A leucine on a loop of the target sat at the heart of this site, with a glutamate a few residues along on the adjoining strand. The target was a formiminotransferase C-terminal subdomain domain-containing protein from Clostridia, possibly just one domain of it, and the binder was a 124-residue nanobody. All structures and outcomes here were computed predictions, with no experimental check.

Target sequence: MLDFEMRYNLILSTDDVRVASYIAKGLVDIWGKEKIWARGIVREALEAQEARILTGIRDVEGVPPLKVLEYVRAVGMRFNVDVVAAEIVGDVSLRAVLSAAEQALMVEKIRPSQIRM

Starting nanobody: QVQLVESGGGLVQAGGSLRLSCAASRRTSSPRVMAWFRQAPGKEREFVAKIKPYILETTYGDSVKGRFTISRDKGKNTVYLQMDSLKPEDTAVYYCAAHLNPFAGNYPGDFDYWGQGTQVTVSS

Here is the predicted structure of the unmutated complex.
Amino acid sequence: MLDFEMRYNLILSTDDVRVASYIAKGLVDIWGKEKIWARGIVREALEAQEARILTGIRDVEGVPPLKVLEYVRAVGMRFNVDVVAAEIVGDVSLRAVLSAAEQALMVEKIRPSQIRM
Amino acid sequence: QVQLVESGGGLVQAGGSLRLSCAASRRTSSPRVMAWFRQAPGKEREFVAKIKPYILETTYGDSVKGRFTISRDKGKNTVYLQMDSLKPEDTAVYYCAAHLNPFAGNYPGDFDYWGQGTQVTVSS
């Protein structure tokens, strides 16, 4: 067991599955199906219809989760669609989480000894 | 656009209980934060409680901890404020507020959508 597939789902500000599917196809086109799978769906939650982009990231080093979020936000802007929230489903490696934080905060390295549990 | 409809206000004796309701409507995804604020005459709007309805995370103002409970109706975007052990100083107009993403704090300026308010009066 080398790497987890990171299940990372993005919740959009639209109920239009076509927007979600368009962006999902773009993710796979950019990084390749060997590294990421993605699919648009619509589901009901709390009496609202929500379009979502489901992803499975097989290579979090080559396809950083923050880059997936940035792509979805950038393409969504063309449709006046935002990412309102996201989910991580199942397990995620500590390295994947720290890599996202390092990138977002512009920190070259967060050392494990700095993490207080 | 989000519309918020409050109900459940009224007159109650000190030591009594009241339950406020706030129903949120939206064509697409429901608000990720809902909150109650209150305003007594001559005072600023005060944070009472908030909930993230999708993950059921709650936060309370210091003056109401242990007496008030915010909750969500299962499967619905309706939020309740259960107010127990009411005191005359709880007398205020109670406002429901909502924010579309999960990152609202405890200040009125953090919230984009507001209800009309419902009066709660606690008599001694």

Residues were numbered sequentially along each chain, without an antibody scheme. The leucine was target L46, approached by the nanobody's S30 in CDR1, Y54 in CDR2 and R72 in the framework. The glutamate, target E50, formed a salt bridge with nanobody R32. CDR1 also reached target T14 and D15, while CDR3 lay near target V84 and A85. Each mutant was built from the best design so far, called the reference, and compared with it. All swaps were in the nanobody.

The R26V mutant, changed in CDR1, ranked higher than the starting design. The arginine had only grazed target S13, and the valine made similarly light contact with target E47 and A48. A compact side chain may have suited this edge better than a long, charged one, though such faint contacts explained little. This mutant became the reference.

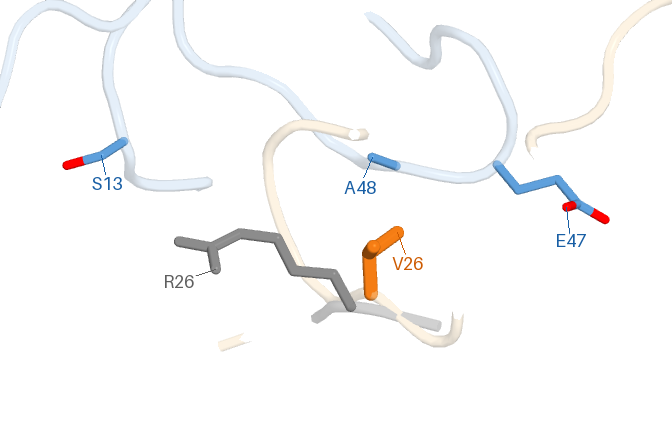
R26V near target S13, E47 and A48, with the old side chain gray, the new one orange and target residues blue. Dashes in these pictures mark polar contacts in a single prediction; the text counts only contacts that most of the models share.

N101D, in CDR3, ranked far lower. The asparagine had rested against target V84, and with aspartate the complex could not be modelled reliably. The two side chains are nearly the same shape, so the likely cost was placing a negative charge against a nonpolar surface.

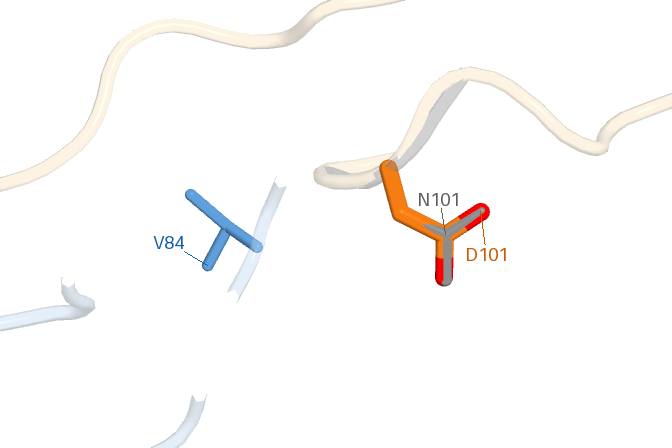
N101D laid onto the reference's pose, beside target V84.

Combining T28V and S29A in CDR1 with P53L in CDR2 left the ranking about level. V28 kept the threonine's contact with target T14 but lost D15, A29 touched the target as lightly as the serine had, and L53 settled against target L46, which the proline had only brushed. Nanobody S30 gained hydrogen bonds, while R32 and P102 lost contact with target A85. Gains and losses may have cancelled, and the reference stayed.

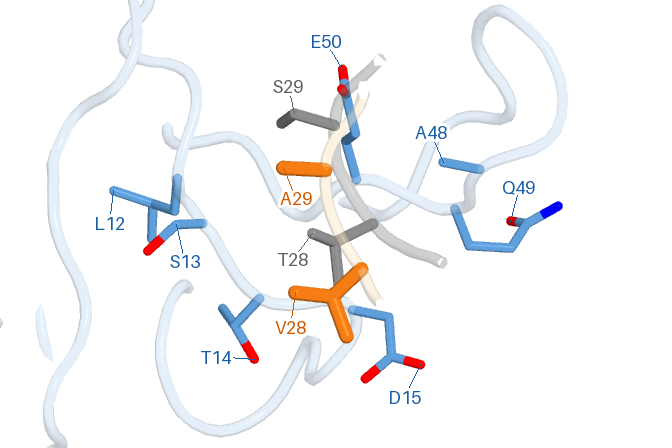
T28V and S29A among target L12, S13, T14, D15, A48 and E50.

S29A paired with Y54F outperformed the reference in silico. Position 29 remained a light contact. At 54, the ring still lay against target A45 and L46, but the tyrosine's contact with target E50, including its hydrogen bond, was gone. Nanobody V26 now leaned on target E47 and A48, and S30 gained a hydrogen bond to the backbone of target A45. Shedding the hydroxyl may have let the loops seat better, although this mutant could not separate the two swaps. Both were carried forward.

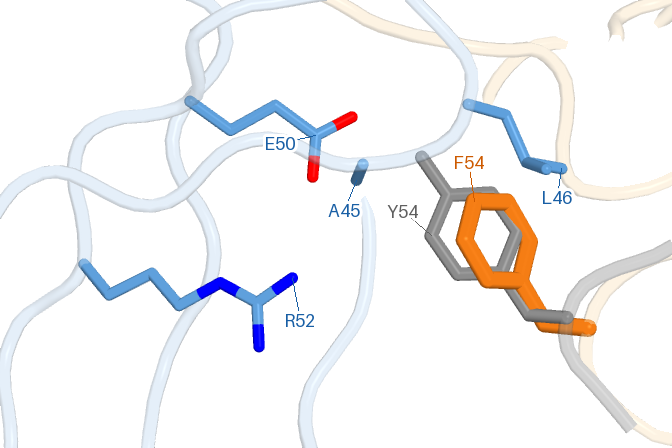
Y54F with target A45, L46, E50 and R52.

With T28D, the ranking dropped sharply. The threonine had sat against target T14 and D15, and the mutant yielded no trustworthy model of the complex. Repulsion between the new aspartate and target D15 was a plausible cause.

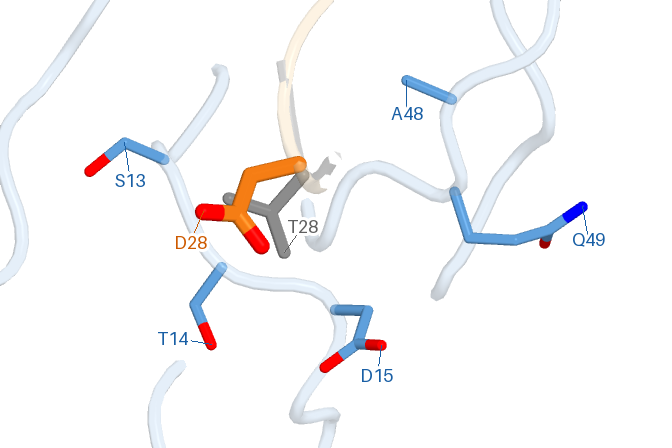
T28D laid onto the reference's pose, near target S13, T14 and D15.

The triple mutant V26R, S30F and F54R underperformed badly in silico. It replaced the valine against target E47 and A48, the serine hydrogen-bonded to the backbone of target A45 and L46, and the ring covering those same residues. No dependable binding mode emerged. Crowding at 30 or new charge on nonpolar surfaces could each have been responsible.

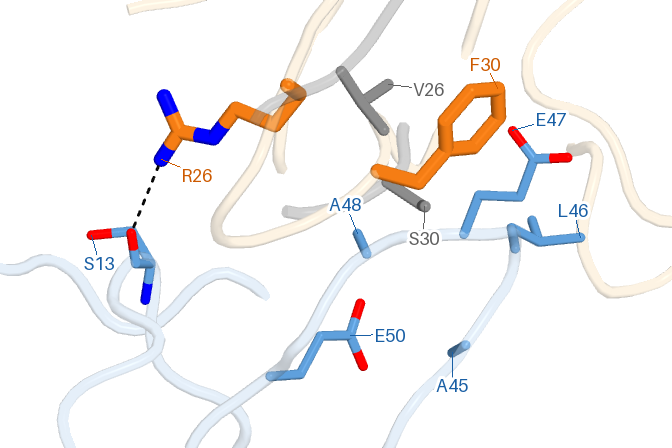
S30F and V26R near target S13, A45, L46, E47, A48 and E50.

R32L on its own ranked far below the reference. The arginine had lain against target I11 and A85 and paired with target E50, despite the like charge of target R52 nearby. With leucine, the nanobody's placement became uncertain. Leucine could offer nonpolar contact but no charge, which suggested that the salt bridge was worth more than any relief from repulsion.

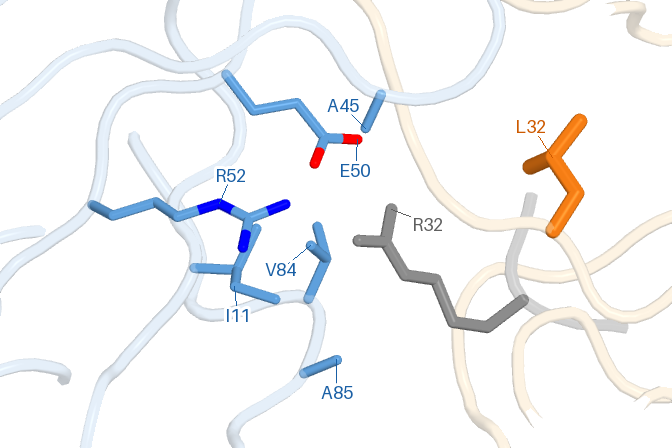
R32L laid onto the reference's pose, near target I11, E50, R52 and A85.

F54R together with L100K in CDR3 also ranked much lower. R54 made a salt bridge with target E50, and K100, replacing a leucine that had skimmed target V84, made another with target D82. However, R54 lost the ring's contact with target A45 and came close to the positive target R52. Nanobody V26 lost its hold on target E47 and A48, and N101 left target V84. The new ion pairs apparently did not repay these losses.

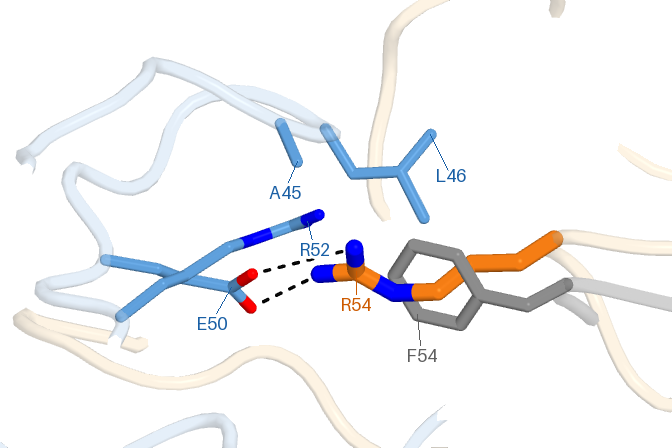
F54R with target A45, L46, E50 and R52.

A mutant carrying T28V and S30P fell far down the ranking. V28 kept the contacts with target T14 and D15. P30 pressed against target A45, L46 and A48, but the serine's hydrogen bonds vanished, and nanobody V26 lost its contacts. Proline has neither a hydroxyl nor a backbone NH to donate, making it the likelier culprit, though it was not tested alone.

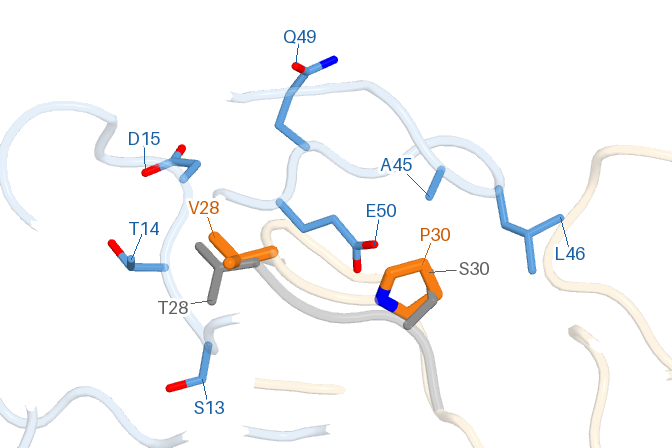
T28V and S30P near target T14, D15, A45, L46 and E50.

R27K in CDR1, combined with N101H, ranked about even with the reference. Both residues at 27 met the target only faintly, around A48. H101 preserved the contact with target V84 and added hydrogen bonds to target D82 and to the backbone of V83 and V84. Histidine thus seemed tolerated where aspartate had not been, but the extra bonds brought no net gain, and neither swap was kept.

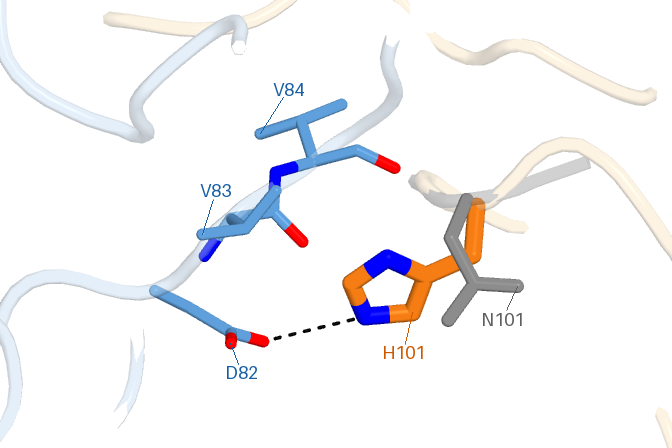
N101H with target D82, V83 and V84.

The S30T and N101Q mutant heavily underperformed the reference in silico. Each swap added just one carbon, at the serine bonded to the target's A45–L46 backbone and at the asparagine against target V84, yet the prediction no longer settled on a credible complex. Either position might have been sensitive to the added size.

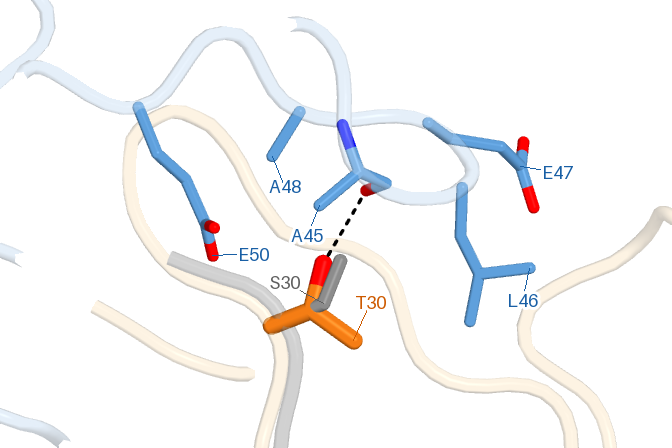
S30T near target A45, L46, E47, A48 and E50.

S30V alone ranked far lower. The valine touched target A45, L46 and E50 and kept its own backbone hydrogen bond to E50, but lost the serine's bonds to the target backbone. Nanobody V26 also lost target E47, and R72 lost target L46. This single swap implied that the position needed a small polar side chain, for which a branched nonpolar one was a poor substitute.

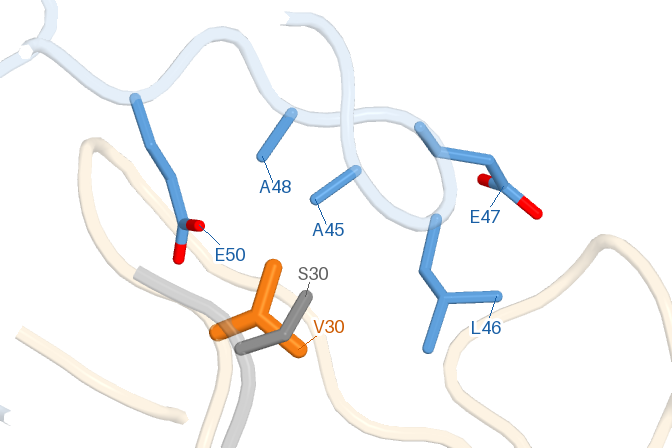
S30V near target A45, L46, E47, A48 and E50.

P53L and I55D in CDR2, with N106D in CDR3, ranked higher. L53 again turned the proline's glancing touch into firm contact with target L46, while positions 55 and 106 had no persistent target contact before or after. Nanobody A29 gained contact with target S13, and T28 lost target D15. Nanobody S30 now rested on target L46, though both it and N77 lost hydrogen bonds to that residue's backbone. Better nonpolar cover of the target leucine was an appealing explanation, but P53L had already appeared in a level mutant, and the aspartates could have acted indirectly. All three swaps entered the reference.

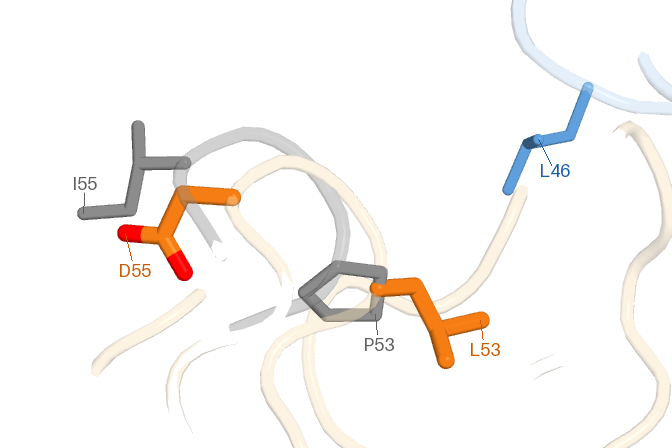
P53L and I55D, shown with target L46.

V26I underperformed the new reference in silico. Isoleucine met target A48 just as valine had, and nanobody R32 gained contact with target I11. However, nanobody T28 lost a hydrogen bond to the backbone of target S13, and A29 lost its contact with that residue. The extra carbon may have nudged CDR1 away from this target loop.

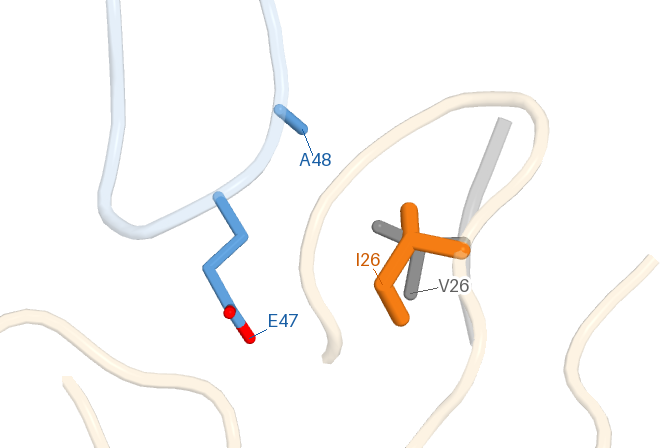
V26I beside target E47 and A48.

Together, R27L, S30G and L100M ranked far lower. R27 had only brushed target D15, S30 had bonded to the backbone of target A45, and L100 had rested on target V84. The mutant could not be placed on the target with confidence. Glycine removed the hydroxyl and probably loosened CDR1, but the other swaps could have shared the blame.

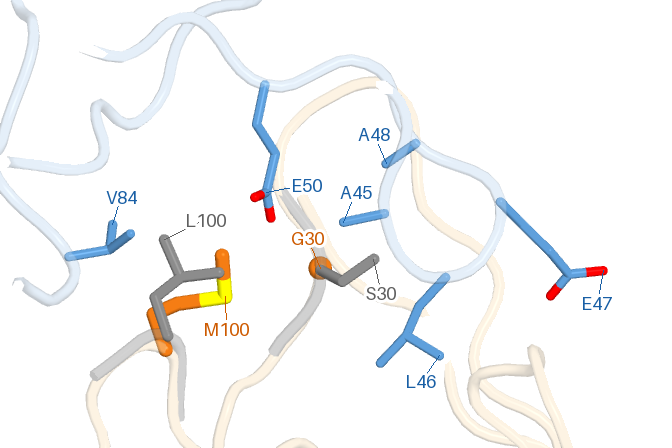
S30G and L100M near target A45, L46, E50 and V84.

Restoring tyrosine with F54Y sent the ranking far lower. The ring still covered target A45 and L46, and the hydrogen bond to target E50 returned. Yet nanobody V26 lost target A48, A29 lost target S13, and R72 lost target L46. This swap isolated the preference for phenylalanine and suggested that satisfying the hydroxyl shifted the nanobody at the expense of contacts elsewhere.

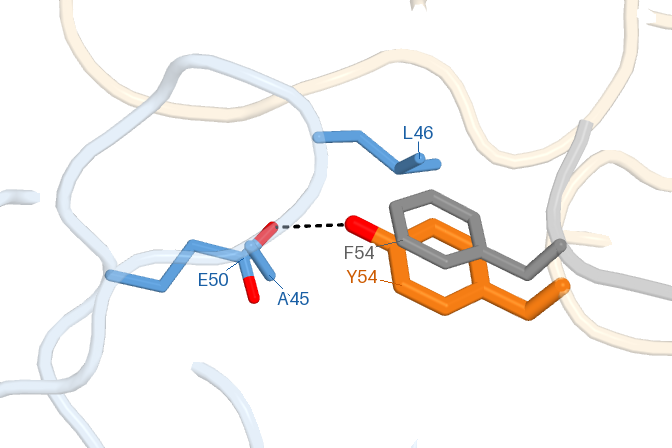
F54Y with target A45, L46 and E50.

R32F with L100V underperformed by a wide margin in silico. The swaps removed the charge paired with target E50 and shortened the side chain against target V84, and no convincing complex was predicted. The result agreed with R32L in pointing to the salt bridge, although the shorter residue at 100 may have contributed.

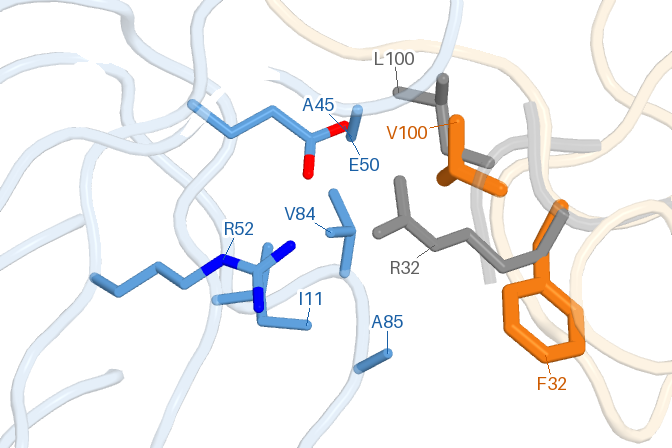
R32F and L100V laid onto the reference's pose, near target I11, E50, R52, V84 and A85.

S30T with P102T in CDR3 ranked much lower than the reference. T30 retained the serine's hydrogen bonds and its contact with target L46, while T102, like the proline, only grazed target V84. Nanobody V26 lost target A48, but the contacts hardly explained so large a fall. Branching at 30 or a more flexible CDR3 could have mattered.

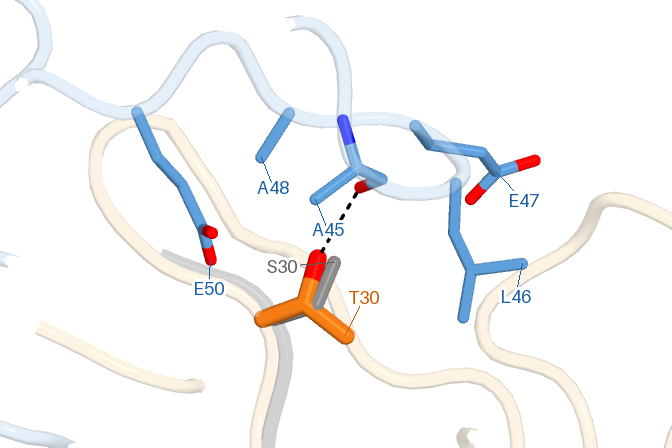
S30T near target A45, L46, E47, A48 and E50.

The best design overall was therefore the reference produced by P53L, I55D and N106D, which also carried R26V, S29A and Y54F. It ranked far higher than the start, and its interface was predicted with confidence.

Final nanobody: QVQLVESGGGLVQAGGSLRLSCAASVRTASPRVMAWFRQAPGKEREFVAKIKLFDLETTYGDSVKGRFTISRDKGKNTVYLQMDSLKPEDTAVYYCAAHLNPFAGDYPGDFDYWGQGTQVTVSS

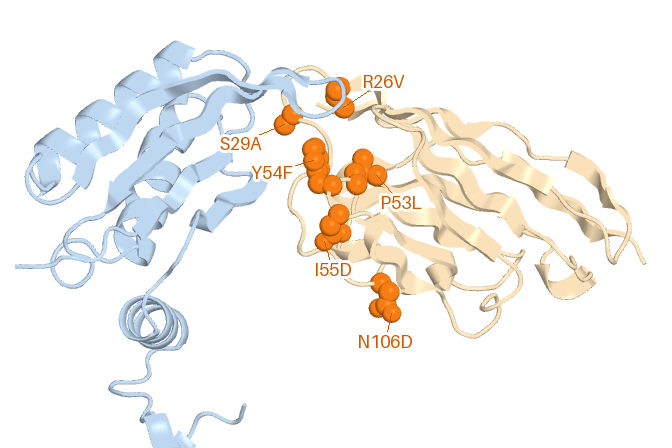
The whole final complex, with the target pale blue, the nanobody pale orange and side chains differing from the start as orange spheres.

The predictions favored a binder that surrounded target L46, here with L53 and F54, supported by framework R72 and N77. Position 54 did best as a plain aromatic ring. Position 30 called for serine, small and able to bond to the target backbone, since every mutant replacing it ranked far lower. Position 32 called for arginine to pair with target E50. At the edges, the models favored valine over arginine or isoleucine at 26, near target A48, and an uncharged residue at 28, beside target T14. Against target V84, they supported leucine at 100 and asparagine, or possibly histidine, at 101.

The predictions argued against aspartate at 28 or 101, a nonpolar residue at 32, and trading nonpolar contact for extra polar bonds at 54. New hydrogen bonds or salt bridges were no guarantee of a higher rank, especially when CDR1 lost contacts as they formed.